# Substitutions in a minibinder against a DUF6314 protein

The target, a DUF6314 domain-containing protein from Micrococcaceae: MGGGPTGHRGQPGRWRLERDLLDRSDGTRGTFSGVVLFTPTDDGGLDLREEGTMHWPSFTGPASREYVLKRAPRPDALDVFFPDGRPFHRMSFTPDASLDSHWCDPDTYRVSYTRQGPDQFSFSWDVTGPRKDLLLVSHLERIPA

The starting binder, 63 residues long: MFLSKFSSNLSEKEKREANKLVAEIAIQIVEDAEDEGKDLNDKEVQLEILEQWIMVFLEGYSL

Structure prediction before any mutation:
């Protein structure tokens, strides 16, 4: 029990997550069912943990992943790290795109978002191209604390 | 682990495109929260919006 001083901590966010992935290149389908927990950190960031069960045609078993999110030097960005401290990527609310009139990468990514109610949302990533042909659909429902 | 066979193979170009798409979705997340009557000045609402945005982003970057 790490006894830090009392300070403002955001309430942890809890989400029930259902994830469905279809690899259209070979018809393989996988699912994940579990929870996502956001936990405030002492330095003002967030820990994200997914825990649940994955199902593939040849395997059913536990699955988890974690990230650490810290505020970037810019106010509209977060830096994402793996738990061991390796950087993963910087996320930004405001895209810093230069004008790019040509397709340079082999795969195309498309995203959609739909809210089904005050506590439920879904999103999908549809990836097509010579290397990948994937559809990932995620459904989330907030769990009261 | 669920997405590990796909993870972390994005080129820098693909990462920028994914980030741009997720940033565009951020506007829709905020607008939908307003349409549900949520108070955008409420810090709990702000955190909820951020959590949704983070989840969308991490999925795209995992593929």
């Amino acid at each position: 029990m790490g006894g830090g001083p009392t300070g403002h901590r955001g309430q942890p966010g809890r989400w029930r997550l259902e994830r469905d992935l279809l690899d259209r290149s070979d018809g393989t389908r996988g699912t994940f069912s579990g929870v996502v927990l956001f936990t405030p950190t002492d330095d003002g960031g967030l820990d994200l943990r997914e825990e649940g069960t994955m199902h593939w045609p040849s395997f059913t078993g536990p699955a988890s992943r974690e990230y650490v999110l810290k505020r970037a030097p810019r106010p509209d960005a977060l830096d994402v790290f793996f738990p061991d401290g390796r950087p993963f990527h910087r996320m930004s609310f405001t895209p810093d795109a230069s004008l790019d009139s040509h397709w340079c990468d082999p795969d195309t990514y498309r995203v959609s978002y739909t809210r089904q109610g005050p506590d439920q949302f879904s999103f999908s990533w549809d990836v097509t191209g010579p290397r990948k042909d994937l559809l990932l659909v995620s459904h989330l429902e907030r769990i009261p604390a | 682990m669920f997405l590990s066979k796909f993870s972390s193979n994005l080129s820098e170009k693909e990462k920028r495109e994914a980030n741009k798409l997720v940033a565009e979705i951020a506007i829709q997340i905020v607008e939908d929260a307003e349409d549900e009557g949520k108070d955008l000045n409420d810090k709990e609402v702000q955190l909820e919006i951020l959590e949704q945005w983070i989840m969308v982003f991490l999925e795209g970057y995992s593929l």

The site consists mostly of β-strands, with aromatic and aliphatic side chains interspersed with arginines. The binder meets it with an N-terminal loop and two helices. All structures and binding changes here are computed, not measured in the lab.

Each step is compared with the parent, the best design so far. Substitutions carry forward only where stated.

## Step 1: K13S/E48D

Binder K13, in helix 1, touches target C104. Binder E48, in helix 2, rests on target W15 and forms a salt bridge with R142. Is K13S/E48D at least as good as the parent?

Prediction: Yes, it about matches the parent, which stays. S13 touches target W103, and D48 keeps both partners, suggesting that a shorter acid still reaches them.

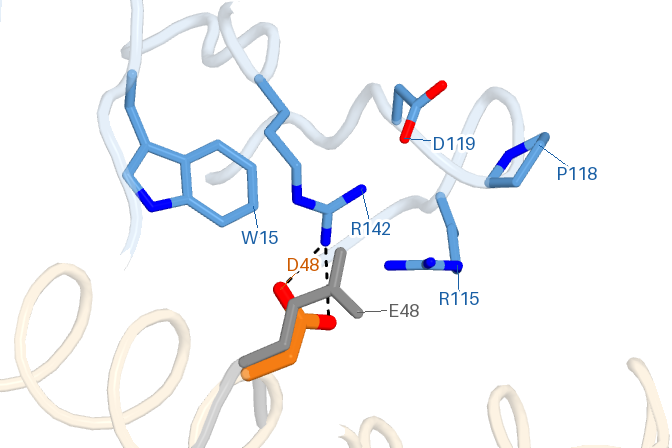
E48D near target W15 and R142, with the old side chain gray, the new one orange and target residues blue. Each close-up shows one of several predicted models, with close polar atoms joined by dashes; the discussion ignores those that don't recur across predictions.

## Step 2: G60K

Binder G60, in helix 2, grazes target Y109 and W125. Is G60K worth synthesizing for tighter binding?

Prediction: No, it probably binds far worse. K60 lies against target W125, the pose shifts, and the binder's N-terminus loses contacts. There is likely too little room for a long side chain.

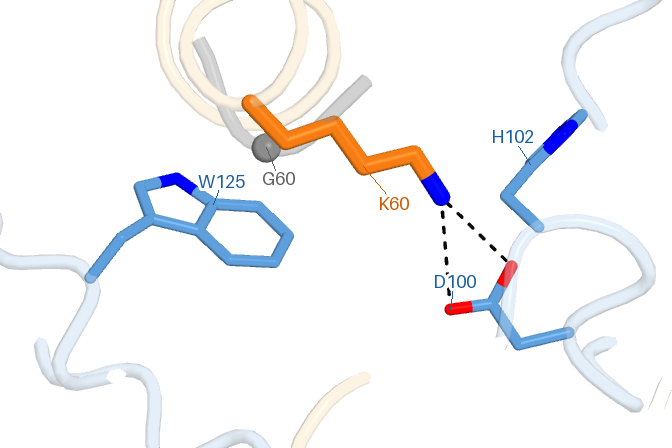
G60K beside target D100, H102 and W125.

## Step 3: E59L

Binder E59, in helix 2, forms salt bridges with target R19 and R65, though it also sits near the target's acidic E50. Is E59L a gain, a loss or neutral?

Prediction: A loss. L59 touches target V36 and L48, but the salt bridges vanish and the pose moves. Pairing with the arginines apparently outweighs the nearby repulsion.

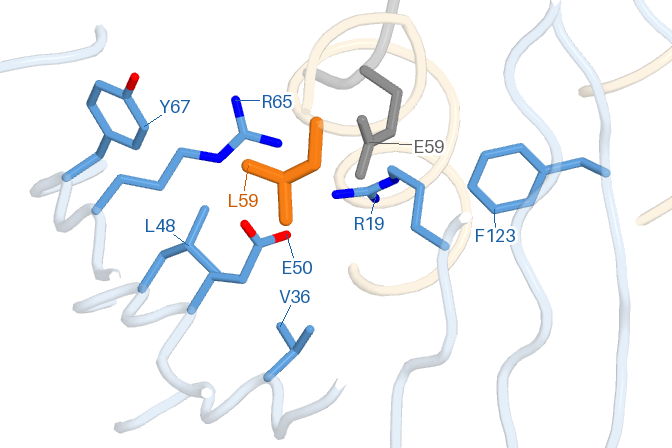
E59L among target R19, E50 and R65.

## Step 4: F2Y/N9L

In the binder's N-terminal loop, F2 nestles among target residues including L21, F32, M54 and W56, while binder N9 brushes target R131. Does F2Y/N9L affect binding at all?

Prediction: Yes, it weakens it. Y2 touches only target M54 and A63, and L9 finds no lasting partner. The added hydroxyl may suit this largely nonpolar pocket poorly, though neither substitution is tested alone.

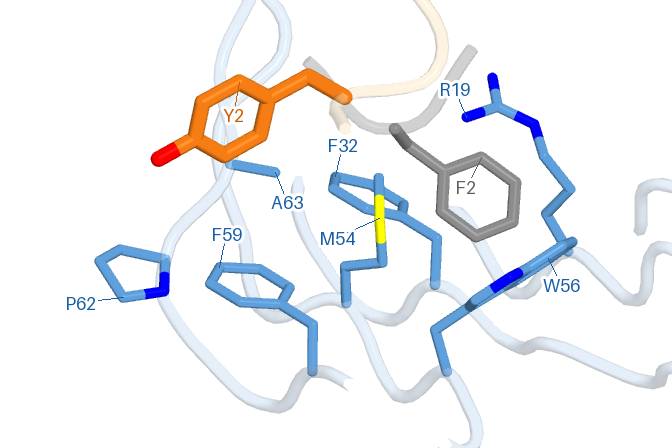
F2Y near target F32, M54, W56 and A63.

## Step 5: I54N/F57Y

In helix 2, binder I54 contacts target F38, L69, L78 and M91, and binder F57 contacts target H89 and M91. Does I54N/F57Y leave affinity intact?

Prediction: No, affinity drops sharply. The variant cannot be placed reliably, so its contacts are unknown. A polar amide in a hydrophobic patch is a plausible cause, but F57Y may contribute.

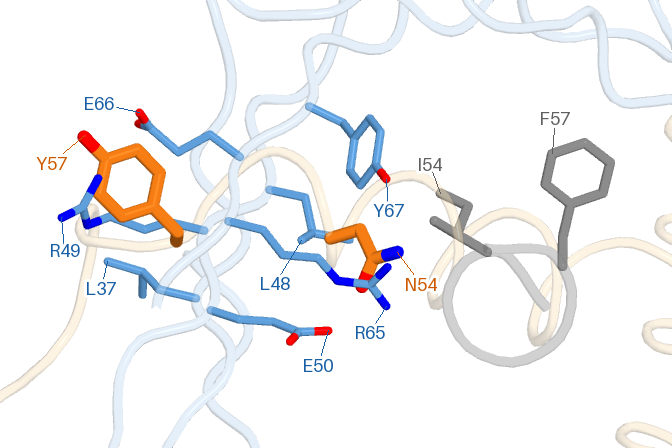
I54N/F57Y laid onto the parent's pose, with target L48, R65 and Y67.

## Step 6: L63E

The binder's last residue, L63, lies on target W125 and L136, and its backbone hydrogen-bonds to target K132. Does L63E at least equal the parent?

Prediction: No, it falls short. E63 loses those contacts and only skims target F88, probably because burying a carboxylate against nonpolar side chains is costly.

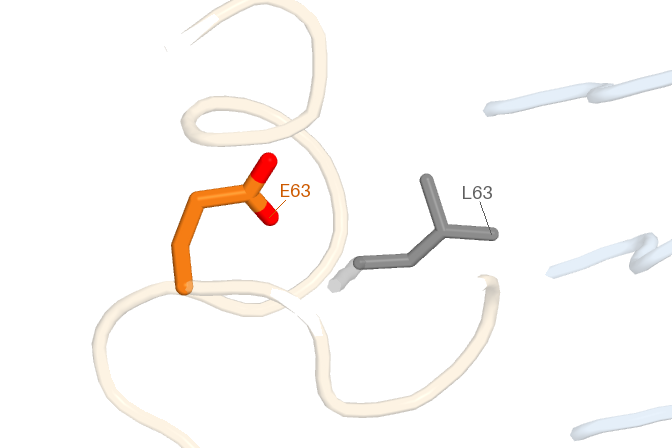
L63E, with the old binder laid onto the new pose and no target residue close enough to draw.

## Step 7: I54V

Binder I54 sits against target F38, L69, L78 and M91. Is I54V worth making for tighter binding?

Prediction: Probably not; binding looks unchanged. V54 keeps all of these except L78, so a slightly smaller hydrophobic residue seems sufficient.

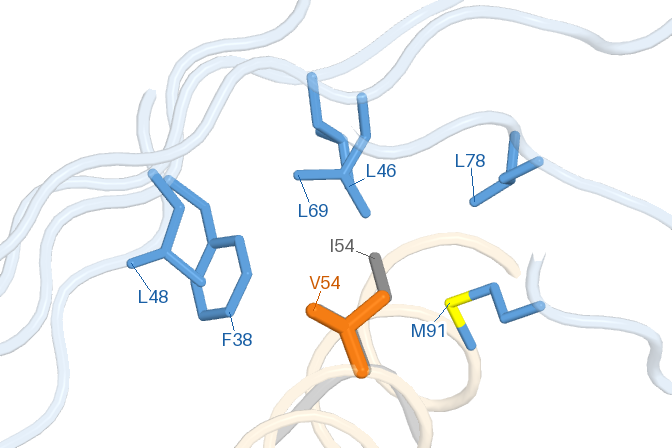
I54V among target F38, L69, L78 and M91.

## Step 8: S11T/F57A

Binder S11, in the N-terminal loop, has no stable contact, while F57 leans on target H89 and M91. Does S11T/F57A count as gain, loss or neutral?

Prediction: A gain, and both substitutions carry forward. T11 remains unengaged and A57 keeps target M91. Binder L58 now reaches target V80, and binder Y61 reaches target M91 while losing its hydrogen bond to H89. Removing the ring may let helix 2 settle better, although the two effects are not separated.

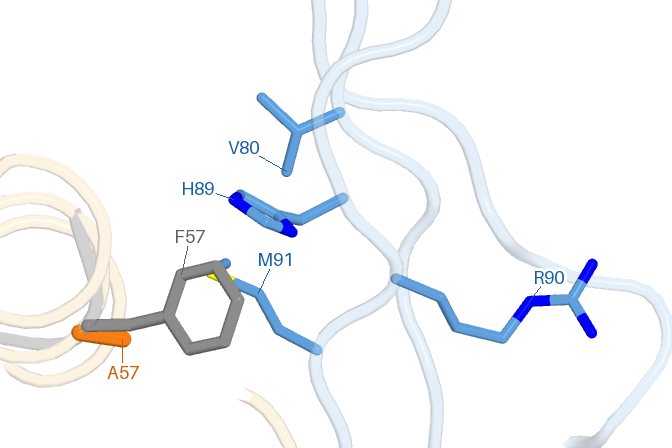
F57A near target V80, H89 and M91.

## Step 9: I25Q

Binder I25, in helix 1, rests on target V111 and Y113. Does I25Q do anything to binding?

Prediction: Yes, it weakens it greatly. Q25 hydrogen-bonds to the backbone of target Y113, while binder Q28 loses its own bond there. Hydrophobic packing seems to be sacrificed for a bond the binder already had.

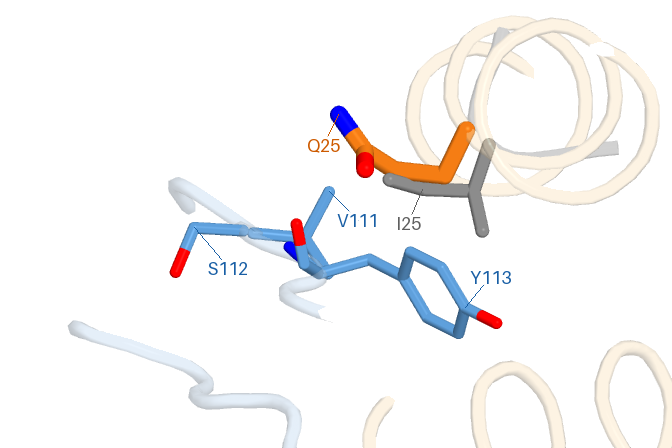
I25Q beside target V111, S112 and Y113.

## Step 10: K13S

In this parent, binder K13 makes no persistent target contact. Is affinity preserved with K13S?

Prediction: Yes, it is essentially intact, and the parent stays. S13 only grazes target H102, consistent with a peripheral position.

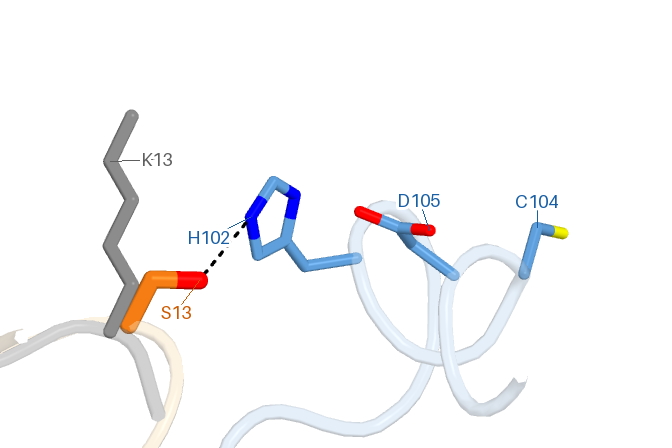
K13S near target H102, C104 and D105.

## Step 11: E14L

Binder E14, in helix 1, forms a salt bridge with target R131 and lies near the target's like-charged D107. Does E14L meet the parent's standard?

Prediction: No, it ranks lower. L14 contacts target D105 and Y109, which apparently cannot repay the lost salt bridge.

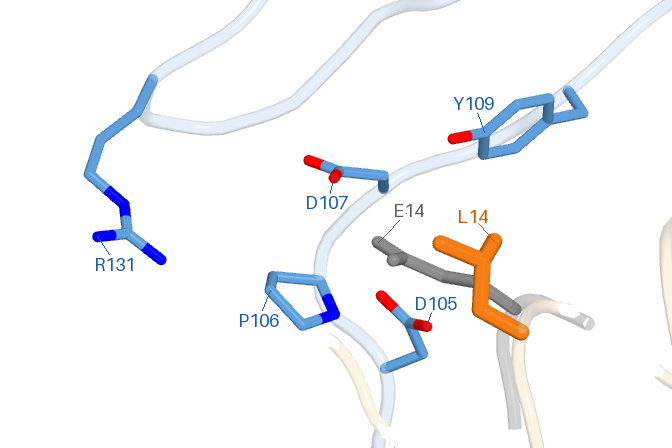
E14L near target D105, Y109 and R131.

## Step 12: E48D

Binder E48 touches target W15 and pairs with R142. If tighter binding is the goal, does E48D alone merit synthesis?

Prediction: Yes, it likely does, and it becomes the parent. D48 keeps both partners, and binder E51 gains a salt bridge to target R142. The shorter side chain may let both acids share that arginine. Step 1, with another parent and K13S alongside, shows neither this bridge nor a gain, so context seems to matter.

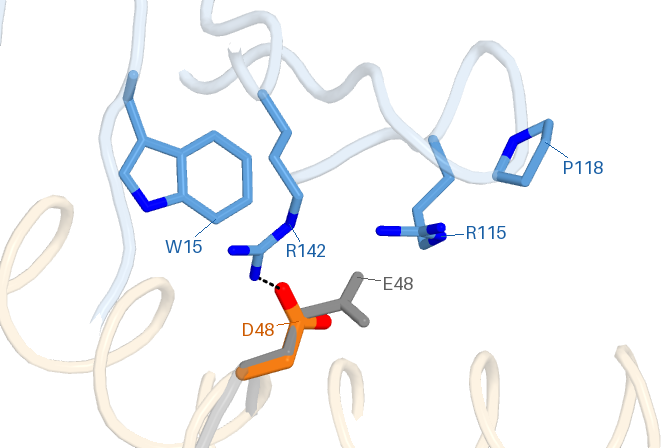
E48D near target W15, R115 and R142.

## Step 13: W53I/L63F

Binder W53, in helix 2, spans target L78, M91, S92 and F93. Binder L63 lies on target W125, V127 and L136. Which label fits W53I/L63F: gain, loss or neutral?

Prediction: Neutral, so neither is kept. I53 retains only target F93, while F63 adds target L134. Both may be tolerated, or their effects may cancel.

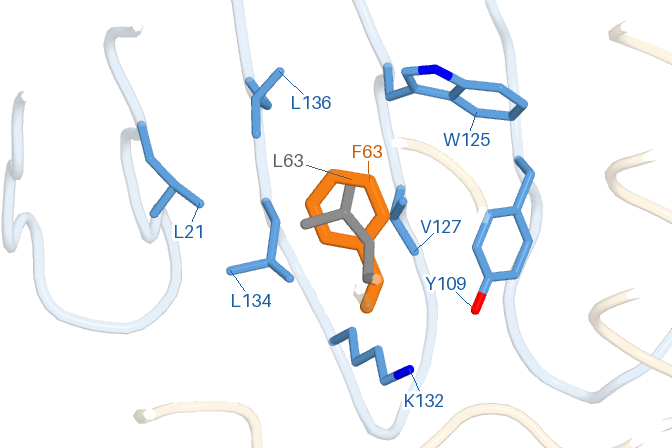
L63F among target W125, V127, L134 and L136.

## Step 14: A18I

Binder A18, in helix 1, has no consistent partner on the target. Does A18I change binding at all?

Prediction: Yes, it strengthens it, and A18I carries forward. I18 reaches target Y109, which also gains contacts with binder E14 and E17. The larger side chain probably fills a gap beside the ring.

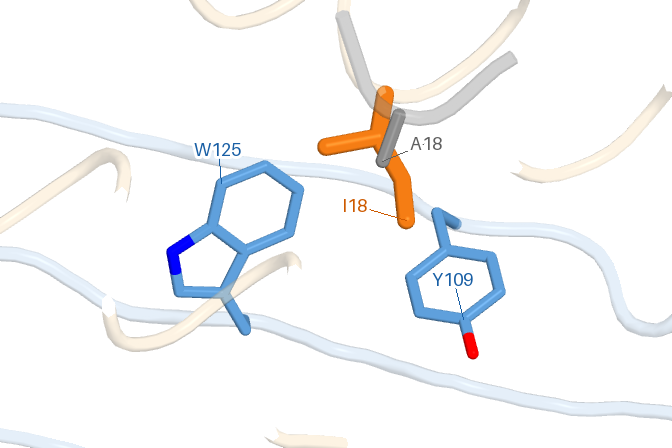
A18I beside target Y109 and W125.

## Step 15: E14F

Binder E14 now touches target P106 and Y109, hydrogen-bonds to the D107 backbone and pairs with R131. Does affinity hold with E14F?

Prediction: No, it drops. F14 spreads over target W103, C104, D105 and Y109 but loses both polar interactions. As with leucine, nonpolar contact seems a poor trade for the carboxylate.

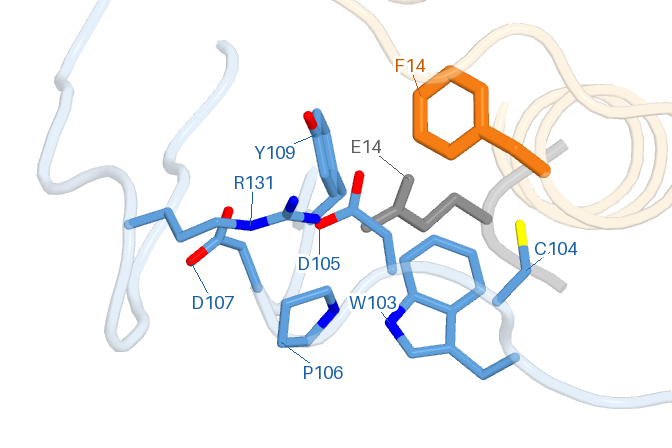
E14F near target W103, D107, Y109 and R131.

## Step 16: I25F/Y61T

Binder I25 contacts target V111 and Y113. Binder Y61, in helix 2, covers target F88, H89 and M91. Is I25F/Y61T at least the parent's equal?

Prediction: No, it falls far short. F25 loses target V111, and T61 loses target M91. A ring may fit poorly at position 25, threonine may be too small at 61, or both.

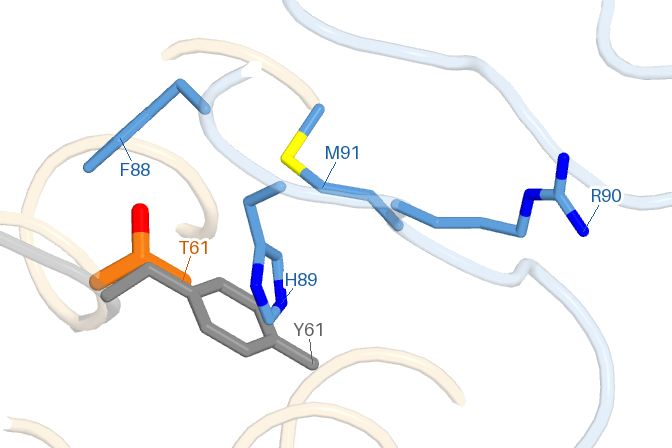
Y61T beside target F88, H89 and M91.

## The resulting design

The best design carries S11T/A18I/E48D/F57A and is predicted to bind far better than the start, with a confidently modelled interface.

Its sequence: MFLSKFSSNLTEKEKREINKLVAEIAIQIVEDAEDEGKDLNDKEVQLDILEQWIMVALEGYSL

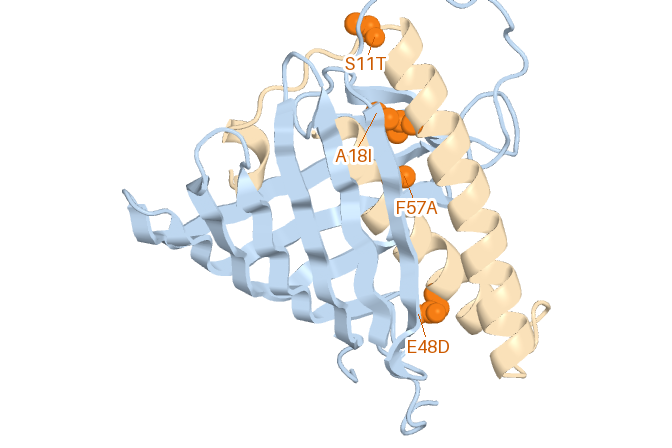
The final complex, with the target pale blue, the binder pale orange and side chains that differ from the start as orange spheres.

## What this target wants

The predictions favor a close-fitting hydrophobic face on the binder: isoleucine at 18 against target Y109, isoleucine at 25 against target V111 and Y113, isoleucine or valine at 54, and a large nonpolar residue at 63. Paired substitutions suggest, less firmly, keeping binder F2 and Y61 and using alanine at 57.

They also favor acids facing the target's arginines: binder E14 at target R131, binder E59 at target R19 and R65, and binder D48 and E51 at target R142.

They disfavor trading the acids at binder positions 14 and 59 for hydrophobic residues, putting polar groups into the nonpolar contacts at 25, 63 and probably 54, and replacing G60 with a long, charged side chain.